Editing a nanobody against a DnaB helicase-like protein

The starting design is a 120-residue nanobody set against a mostly helical surface of a DnaB helicase-like protein from Morganellaceae.

Target sequence, possibly a single domain: MNVYDLEMAVISGLLSGGATPDAYDVLAILPDEAFSSVHLRRVYGEIKKQALSSAIIDPFFIADAMGEERGILANLLELAKTPVWRANLKGYAEKVMRYWRVRQVTDLINRYQQELCSDF

Starting nanobody: QVQLQESGGGSVQAGGSLRLSCVASGSISSFYSVDWYRQAPGKQRELVAGIFRPWFTLYGDFVKGRFTISRDNAKNTVYLQMDSLKPEDTAVYYCAAEKLDGGIIPYRYWGHGTQVTVSS

Predicted starting complex, target first:
């Protein structure tokens, strides 16, 4: 299971499970930036917005807000069908956060390497 | 290594159409996403359209149904059909594709860009 599979598992668990206590726990700890996929990050951002403002996580309302054009609802319903163990929603989110931290450290190391090499 | 080559840019009058192509040196099925970005002078680079896993498409808000992204696996090409072009669409358009390094770290490849100029 790669990082994109984990990110999709989080989105699928939120879309199929709805606005449960576990969903709010995930939303409280997992920032939008933790998603490496631009597509999934935008979906997660809208999920979070509606869950916090209206206490609803519903693919129809999310698709409507994201511009229903060109099959956004069908894409969200396909995401929601991704087979996941919803009892593991928080576990998936913790792994997504772990990979995000790996990316942050990697970016920092690469930046320092560039600075050190440019001084030589 | 992976190379991306954009083509199809040029000058067109407002209301006109252009079709951009992005050809990859490797199989485009090996990428998790292939996207089009644009950057106008003095502005930040912004997402125009993208395909994540070949079934999830997303568009920038400014597109408003005027552009269509598509892929042809047989030709190893991603297209951006741009209709009803406006002077505000004038920018350099970049193809970007994303793979995972070791299943964990996203690595993004960029093309060199193709100029699109829309005159009134």
């Amino acid at each position: 299971m790669n990082v994109y599979d984990l990110e999709m598992a989080v989105i699928s668990g939120l879309l199929s499970g709805g606005a449960t206590p576990d969903a709010y726990d995930v939303l409280a700890i997992l920032p939008d930036e933790a998603f490496s996929s631009v597509h999934l990050r935008r979906v997660y951002g809208e999920i979070k917005k509606q869950a916090l403002s209206s206490a609803i996580i519903d693919p129809f309302f999310i698709a409507d807000a994201m511009g229903e054009e060109r099959g956004i609802l069908a894409n969200l319903l396909e995401l929601a069908k991704t087979p996941v163990w919803r009892a593991n929603l928080k576990g998936y989110a913790e792994k997504v956060m772990r990979y995000w931290r790996v990316r942050q450290v990697t970016d920092l190391i690469n930046r320092y390497q560039q600075e050190l090499c440019s001084d030589f | 290594q992976v190379q991306l080559q954009e083509s199809g840019g040029g000058s067109v009058q407002a209301g006109g159409s252009l079709r951009l192509s992005c050809v990859a040196s490797g199989s485009i099925s090996s990428f998790y996403s292939v996207d089009w970005y644009r950057q106008a002078p003095g502005k930040q680079r912004e997402l125009v359209a993208g395909i994540f896993r070949p079934w999830f498409t997303l568009y920038g808000d400014f597109v408003k149904g005027r552009f269509t992204i598509s892929r042809d696996n047989a030709k190893n090409t991603v297209y951006l059909q741009m209709d009803s072009l406006k002077p505000e669409d004038t920018a350099v358009y970049y193809c970007a594709a994303e793979k995972l390094d070791g299943g964990i770290i996203p690595y993004r490849y960029w093309g060199h860009g193709t100029q699109v100029t829309v005159s009134s």

Numbering runs sequentially along each chain, not by an antibody scheme. The nanobody's CDR2 gathers around target H39 and reaches target N75 and L79, while framework D61 forms a salt bridge with target R42. CDR3 covers the target's N-terminus, helped by Y32 of CDR1, and extends to the helix bearing target Y99 and R103.

All structures and outcomes here come from computation, not experiment. Each variant is compared with its parent, the best design so far.

We begin with F to M at position 52 in CDR2 and G to E at position 103 in CDR3. Following these edits, the complex is predicted to be more stable. M52 keeps the ring's contacts with target H39 and L40 but gives up target Y4, M8 and S37. E103 preserves a backbone hydrogen bond to target V3 and adds contact with target N2. Neither edit can be credited alone, and both carry forward.

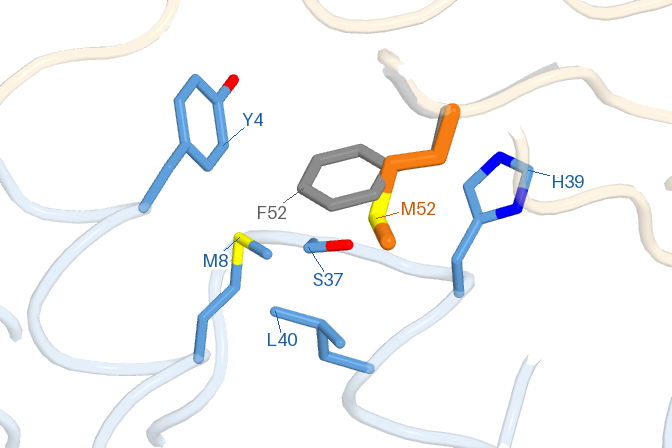
F to M at position 52, with the old side chain gray, the new one orange, and target Y4, M8, S37, H39 and L40 blue. Each close-up shows one of several predicted models, with close polar atoms joined by dashes; some don't hold up in repeat predictions, and the text doesn't count them.

Next comes P to G at position 54 in CDR2. Of the parent and this variant, the better predicted binder is the variant. Neither residue holds a steady contact, but nearby the G50 backbone bonds to target H39, R53 pairs with target D5, and W55 meets target L79, while some other contacts lapse. Replacing rigid proline with flexible glycine may let the loop settle more comfortably. The edit is kept.

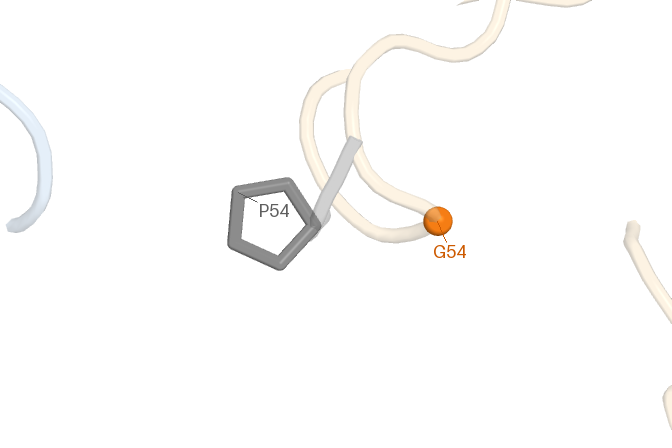
P to G at position 54, with no target residue near enough to draw.

As for F to V at position 56, E to W at position 98 and L to F at position 100, the nanobody is predicted to bind far worse. In the parent, F56 lies among target H39, V43, I72, N75 and L79, while E98 and L100 meet target Y4. The variant cannot be placed reliably, so its contacts are unknown. A hollow under CDR2 and crowding at CDR3 are both plausible. The parent stays.

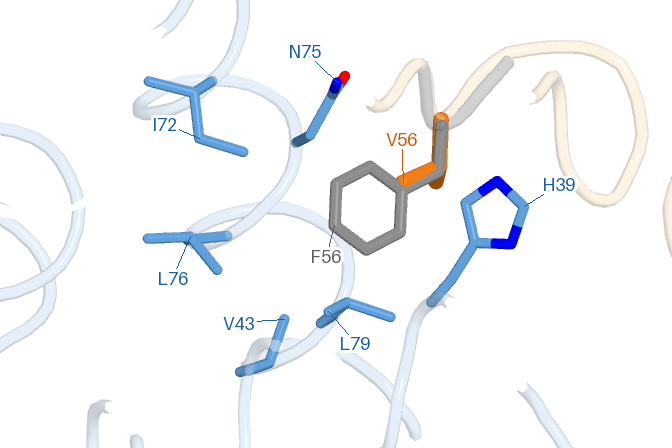
F to V at position 56, with the variant laid onto the parent's pose beside target H39, V43, I72, N75 and L79.

Within CDR1, S to A at position 33 leaves predicted affinity about the same. Both small side chains only graze target H39, suggesting that the serine hydroxyl contributes little. The edit is not kept.

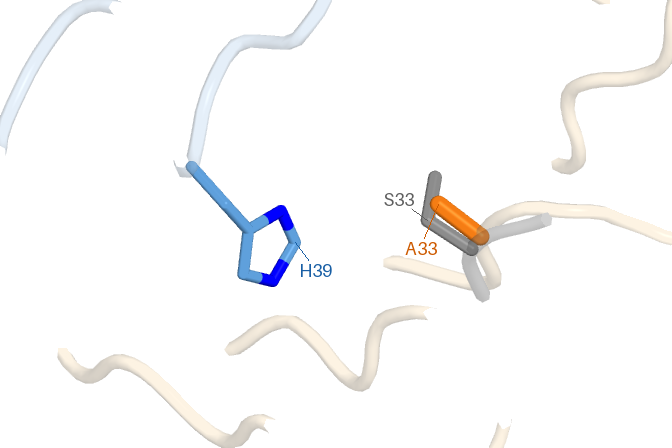
S to A at position 33, beside target H39.

Against the parent, a variant with D to Y at position 35, I to N at position 51 and L to N at position 58 is predicted to bind far worse. Y35 in CDR1 now presses against target V38 and H39. In CDR2, N51 remains marginal and N58 still touches target H39 and R42, but the Y59 backbone loses its hydrogen bond to target R42. The bulky tyrosine or the new polar residues may displace the loop. All are dropped.

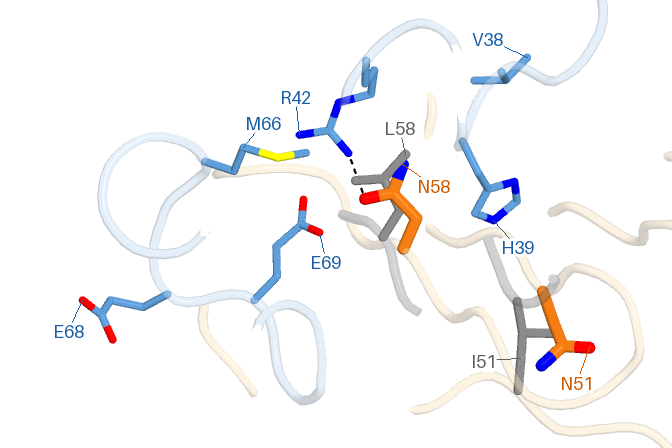
L to N at position 58 and I to N at position 51, near target V38, H39, R42 and E69.

Now take M to F at position 52, T to I at position 57 and Y to I at position 107. With these edits, the modelled complex is more stable. The restored ring, broader than methionine, again reaches target Y4, M8 and S37. I57 makes a backbone hydrogen bond to target N75, which threonine only brushed. Position 107 has no steady contact either way, although neighbouring I105 and P106 gain contact with target R103. The contributions cannot be separated, and this variant becomes the parent.

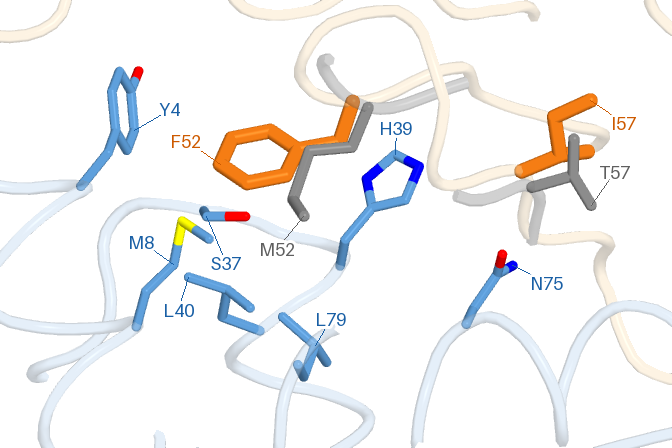
M to F at position 52 and T to I at position 57, with target Y4, M8, H39, L40 and N75.

Between the parent and a variant with L to Y at position 100, the parent is by far the better predicted binder. Leucine fits against target N2, V3 and Y4, whereas tyrosine reaches only N2. Nearby E103 also loses its contact with target N2 and its backbone bond to target V3. Because this edit stands alone, the loss belongs to it, probably because the larger ring unseats CDR3. Leucine stays.

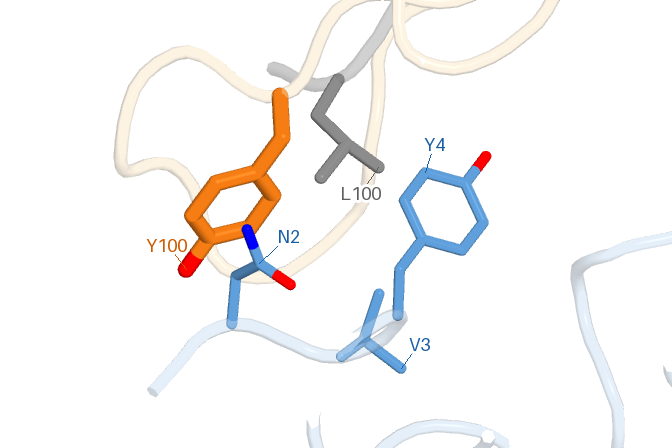
L to Y at position 100, with target N2, V3 and Y4.

With R to K at position 53 in CDR2, the nanobody is expected to bind about as well as before. Lysine keeps the contact with target M8 but lacks arginine's salt bridge to target D5, so that charge pair seems to add little. The parent is retained.

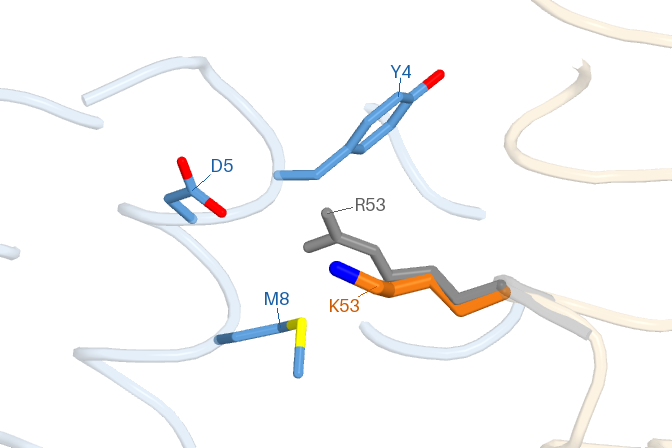
R to K at position 53, with target Y4, D5 and M8.

The edit V to L at position 34 makes no appreciable difference to computed affinity. Neither version of this CDR1 residue steadily touches the target, and the slightly larger hydrophobic side chain appears to be accommodated. Valine remains.

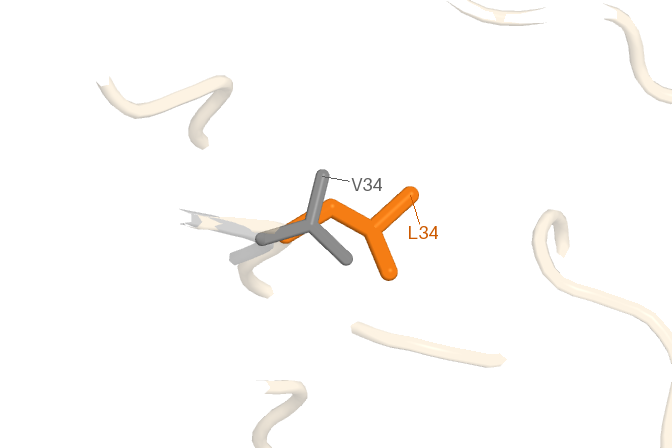
V to L at position 34, with no target residue within drawing range.

Compared with the parent, I to F at position 57, L to D at position 100 and R to N at position 108 give far worse predicted binding. F57 loses the backbone bond to target N75, and N108 loses a faint touch on target V38. D100 hydrogen-bonds to target N2 but leaves target V3 and Y4, and E103 again loses its backbone bond. The resemblance to the tyrosine variant suggests that leucine's nonpolar fit supports this loop, though the other edits may contribute. None is kept.

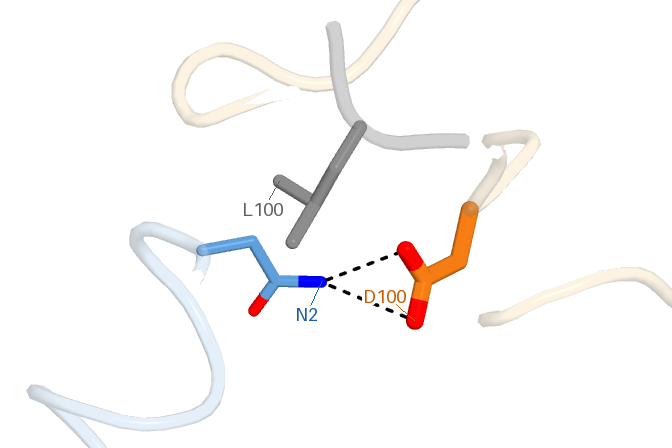
L to D at position 100 near target N2, with the parent laid onto the variant's pose.

Following F to Q at position 56, Y to F at position 59 and I to D at position 105, the complex is predicted to be much less stable. Q56 leaves the largely hydrophobic patch that phenylalanine occupied. F59 touches target I72 but lacks tyrosine's backbone bond to target R42, and D105 loses isoleucine's hold on target R103 and T106. Putting polar groups at nonpolar contacts in both CDR2 and CDR3 is a likely cause. The parent stands.

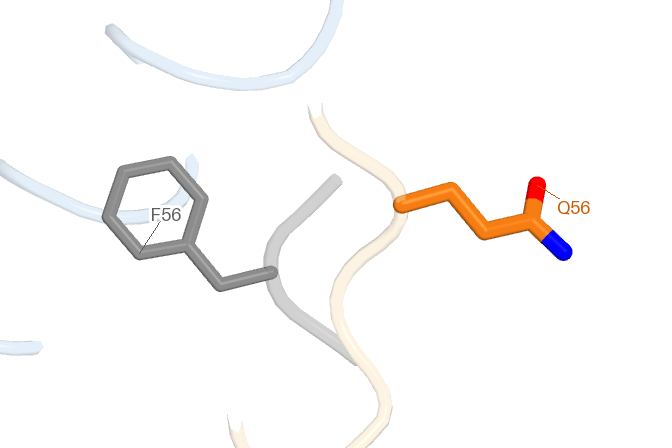
F to Q at position 56, with the parent laid onto the variant's pose and no target residue close enough to draw.

Consider L to S at position 58 with E to N at position 98. Neither this variant nor the parent is clearly the better predicted binder. S58 trades leucine's packing against target H39 and R42 for a hydrogen bond to that histidine, while N98 loses the hydrogen bond to target Y4. Target H39 also gains a bond from binder D35 and loses those from the G50 and F56 backbones. Gains and losses may cancel, and the edits are set aside.

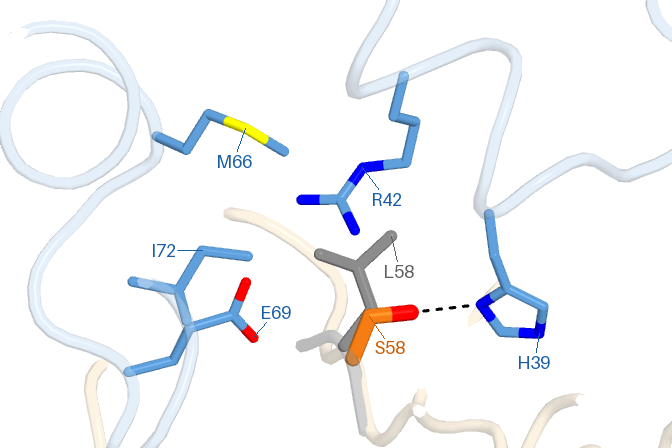
L to S at position 58, with target H39, R42, M66, E69 and I72.

As for F to H at position 52, F to S at position 56 and L to W at position 58, predicted binding ends up far worse. The parent's side chains here surround target H39, with the phenylalanines also covering target L40, V43 and L79. No trustworthy pose emerges for the variant. Making both rings' positions polar while adding bulk alongside probably spoils the CDR2 surface. The variant is discarded.

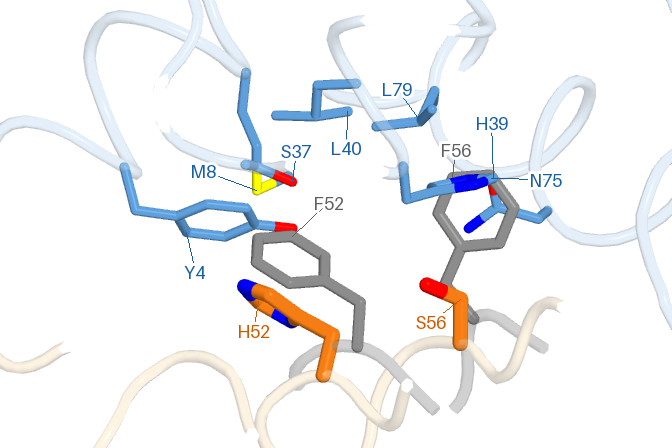
F to H at position 52 and F to S at position 56, with target Y4, M8, H39, L40, N75 and L79.

Within CDR3, E to D at position 103, I to V at position 104 and I to Y at position 105 leave modelled affinity essentially unchanged. D103 keeps glutamate's contacts. V104 stays against target Y99 and V102 and adds a backbone bond to target R103. Y105 still covers target R103 and T106 and adds a hydrogen bond to target D107. Such new bonds may merely replace bonds to water. The parent is unchanged.

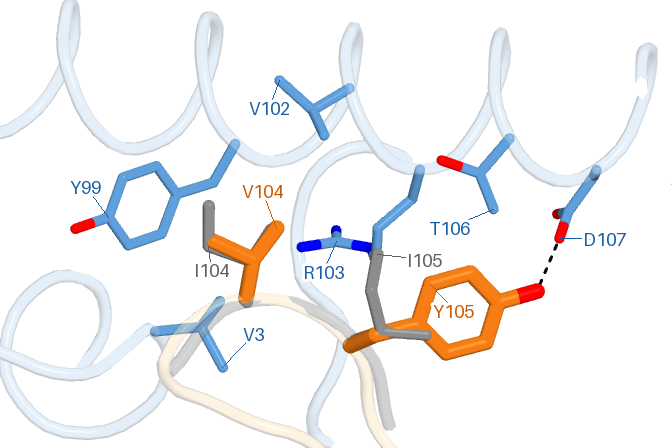
I to V at position 104 and I to Y at position 105, with target Y99, V102, R103, T106 and D107.

Set against the parent, Y to F at position 32 with L to I at position 100 is predicted to bind worse. F32 still rests on target Y4 but has no hydroxyl to bond with target N2. I100 touches the same residues as leucine, target N2, V3 and Y4, though it branches closer to the backbone. Either the missing bond or the altered shape could be responsible. Neither edit is adopted.

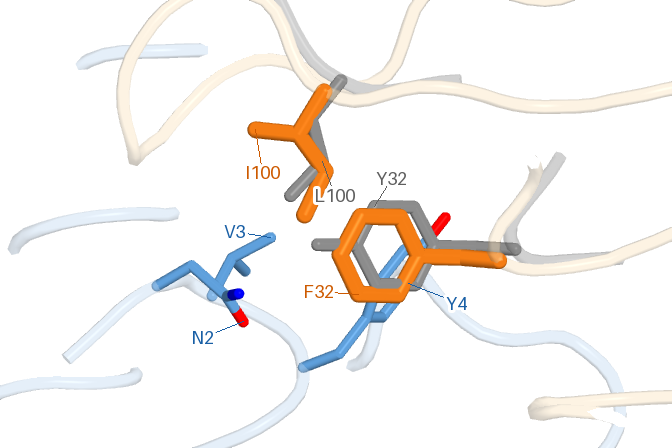
L to I at position 100 and Y to F at position 32, with target N2, V3 and Y4.

After Y to P at position 59, E to S at position 103 and R to K at position 108, the computed complex is less stable. P59 keeps the backbone bond to target R42 but loses contact with target E69. S103 retains glutamate's contacts, and K108 no longer skims target V38. The G50 and F56 backbone bonds to target H39 disappear, but that also happened without penalty in the S58 variant, so the contacts do not settle the cause. The parent stays.

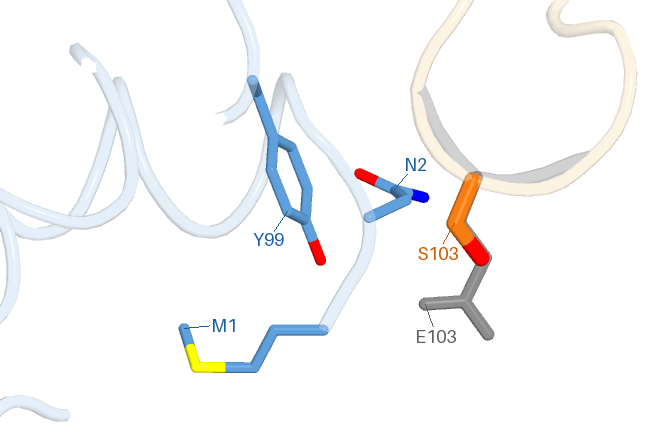
E to S at position 103, with target M1, N2 and Y99.

Another variant combines S to A at position 33 with R to K at position 53. Between it and the parent, the prediction favors neither. Position 33 makes no steady contact, and this time K53 keeps both the salt bridge to target D5 and the contact with target M8. Lysine thus fares similarly with or without the bridge. The pair is not carried forward.

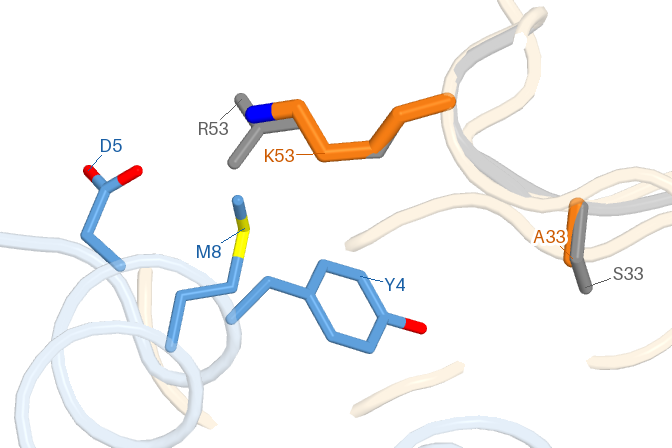
R to K at position 53 and S to A at position 33, with target Y4, D5 and M8.

The best design overall carries P to G at position 54, T to I at position 57, G to E at position 103 and Y to I at position 107, with F52 restored. It is predicted to bind far better than the start, and its interface is modelled with confidence.

Final nanobody: QVQLQESGGGSVQAGGSLRLSCVASGSISSFYSVDWYRQAPGKQRELVAGIFRGWFILYGDFVKGRFTISRDNAKNTVYLQMDSLKPEDTAVYYCAAEKLDGEIIPIRYWGHGTQVTVSS

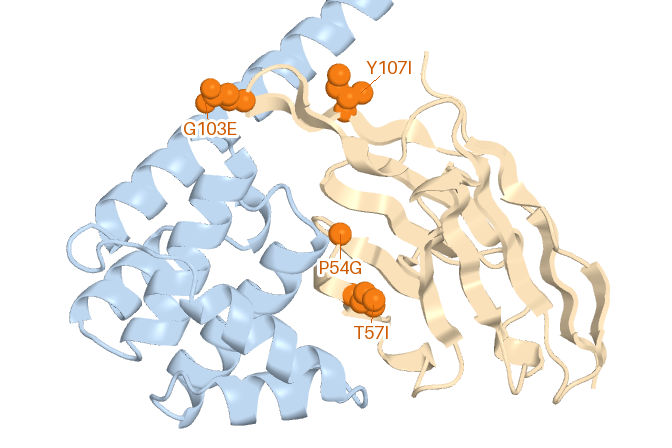
The final complex, with the target pale blue, the nanobody pale orange and side chains that differ from the start as orange spheres.

For this target, the predictions favor large hydrophobic side chains in CDR2 around target H39: phenylalanine at position 56, and phenylalanine or methionine at 52. They prefer glycine to proline at 54, and the favored pose has CDR2 backbone bonds to target H39, R42 and N75. At the target's N-terminus they favor leucine at binder position 100, accompanied by Y32 and a backbone bond from position 103 to target V3. Nonpolar or aromatic side chains at 104 and 105 suit the helix beyond, and conservative edits at 33, 34 and 53 matter little.

The clearest thing to avoid is tyrosine at position 100. Aspartate at 100 or 105, small or polar residues at 56, and tyrosine at 35 with asparagines at 51 and 58 also look unfavorable, although those warnings rest on variants with several edits at once.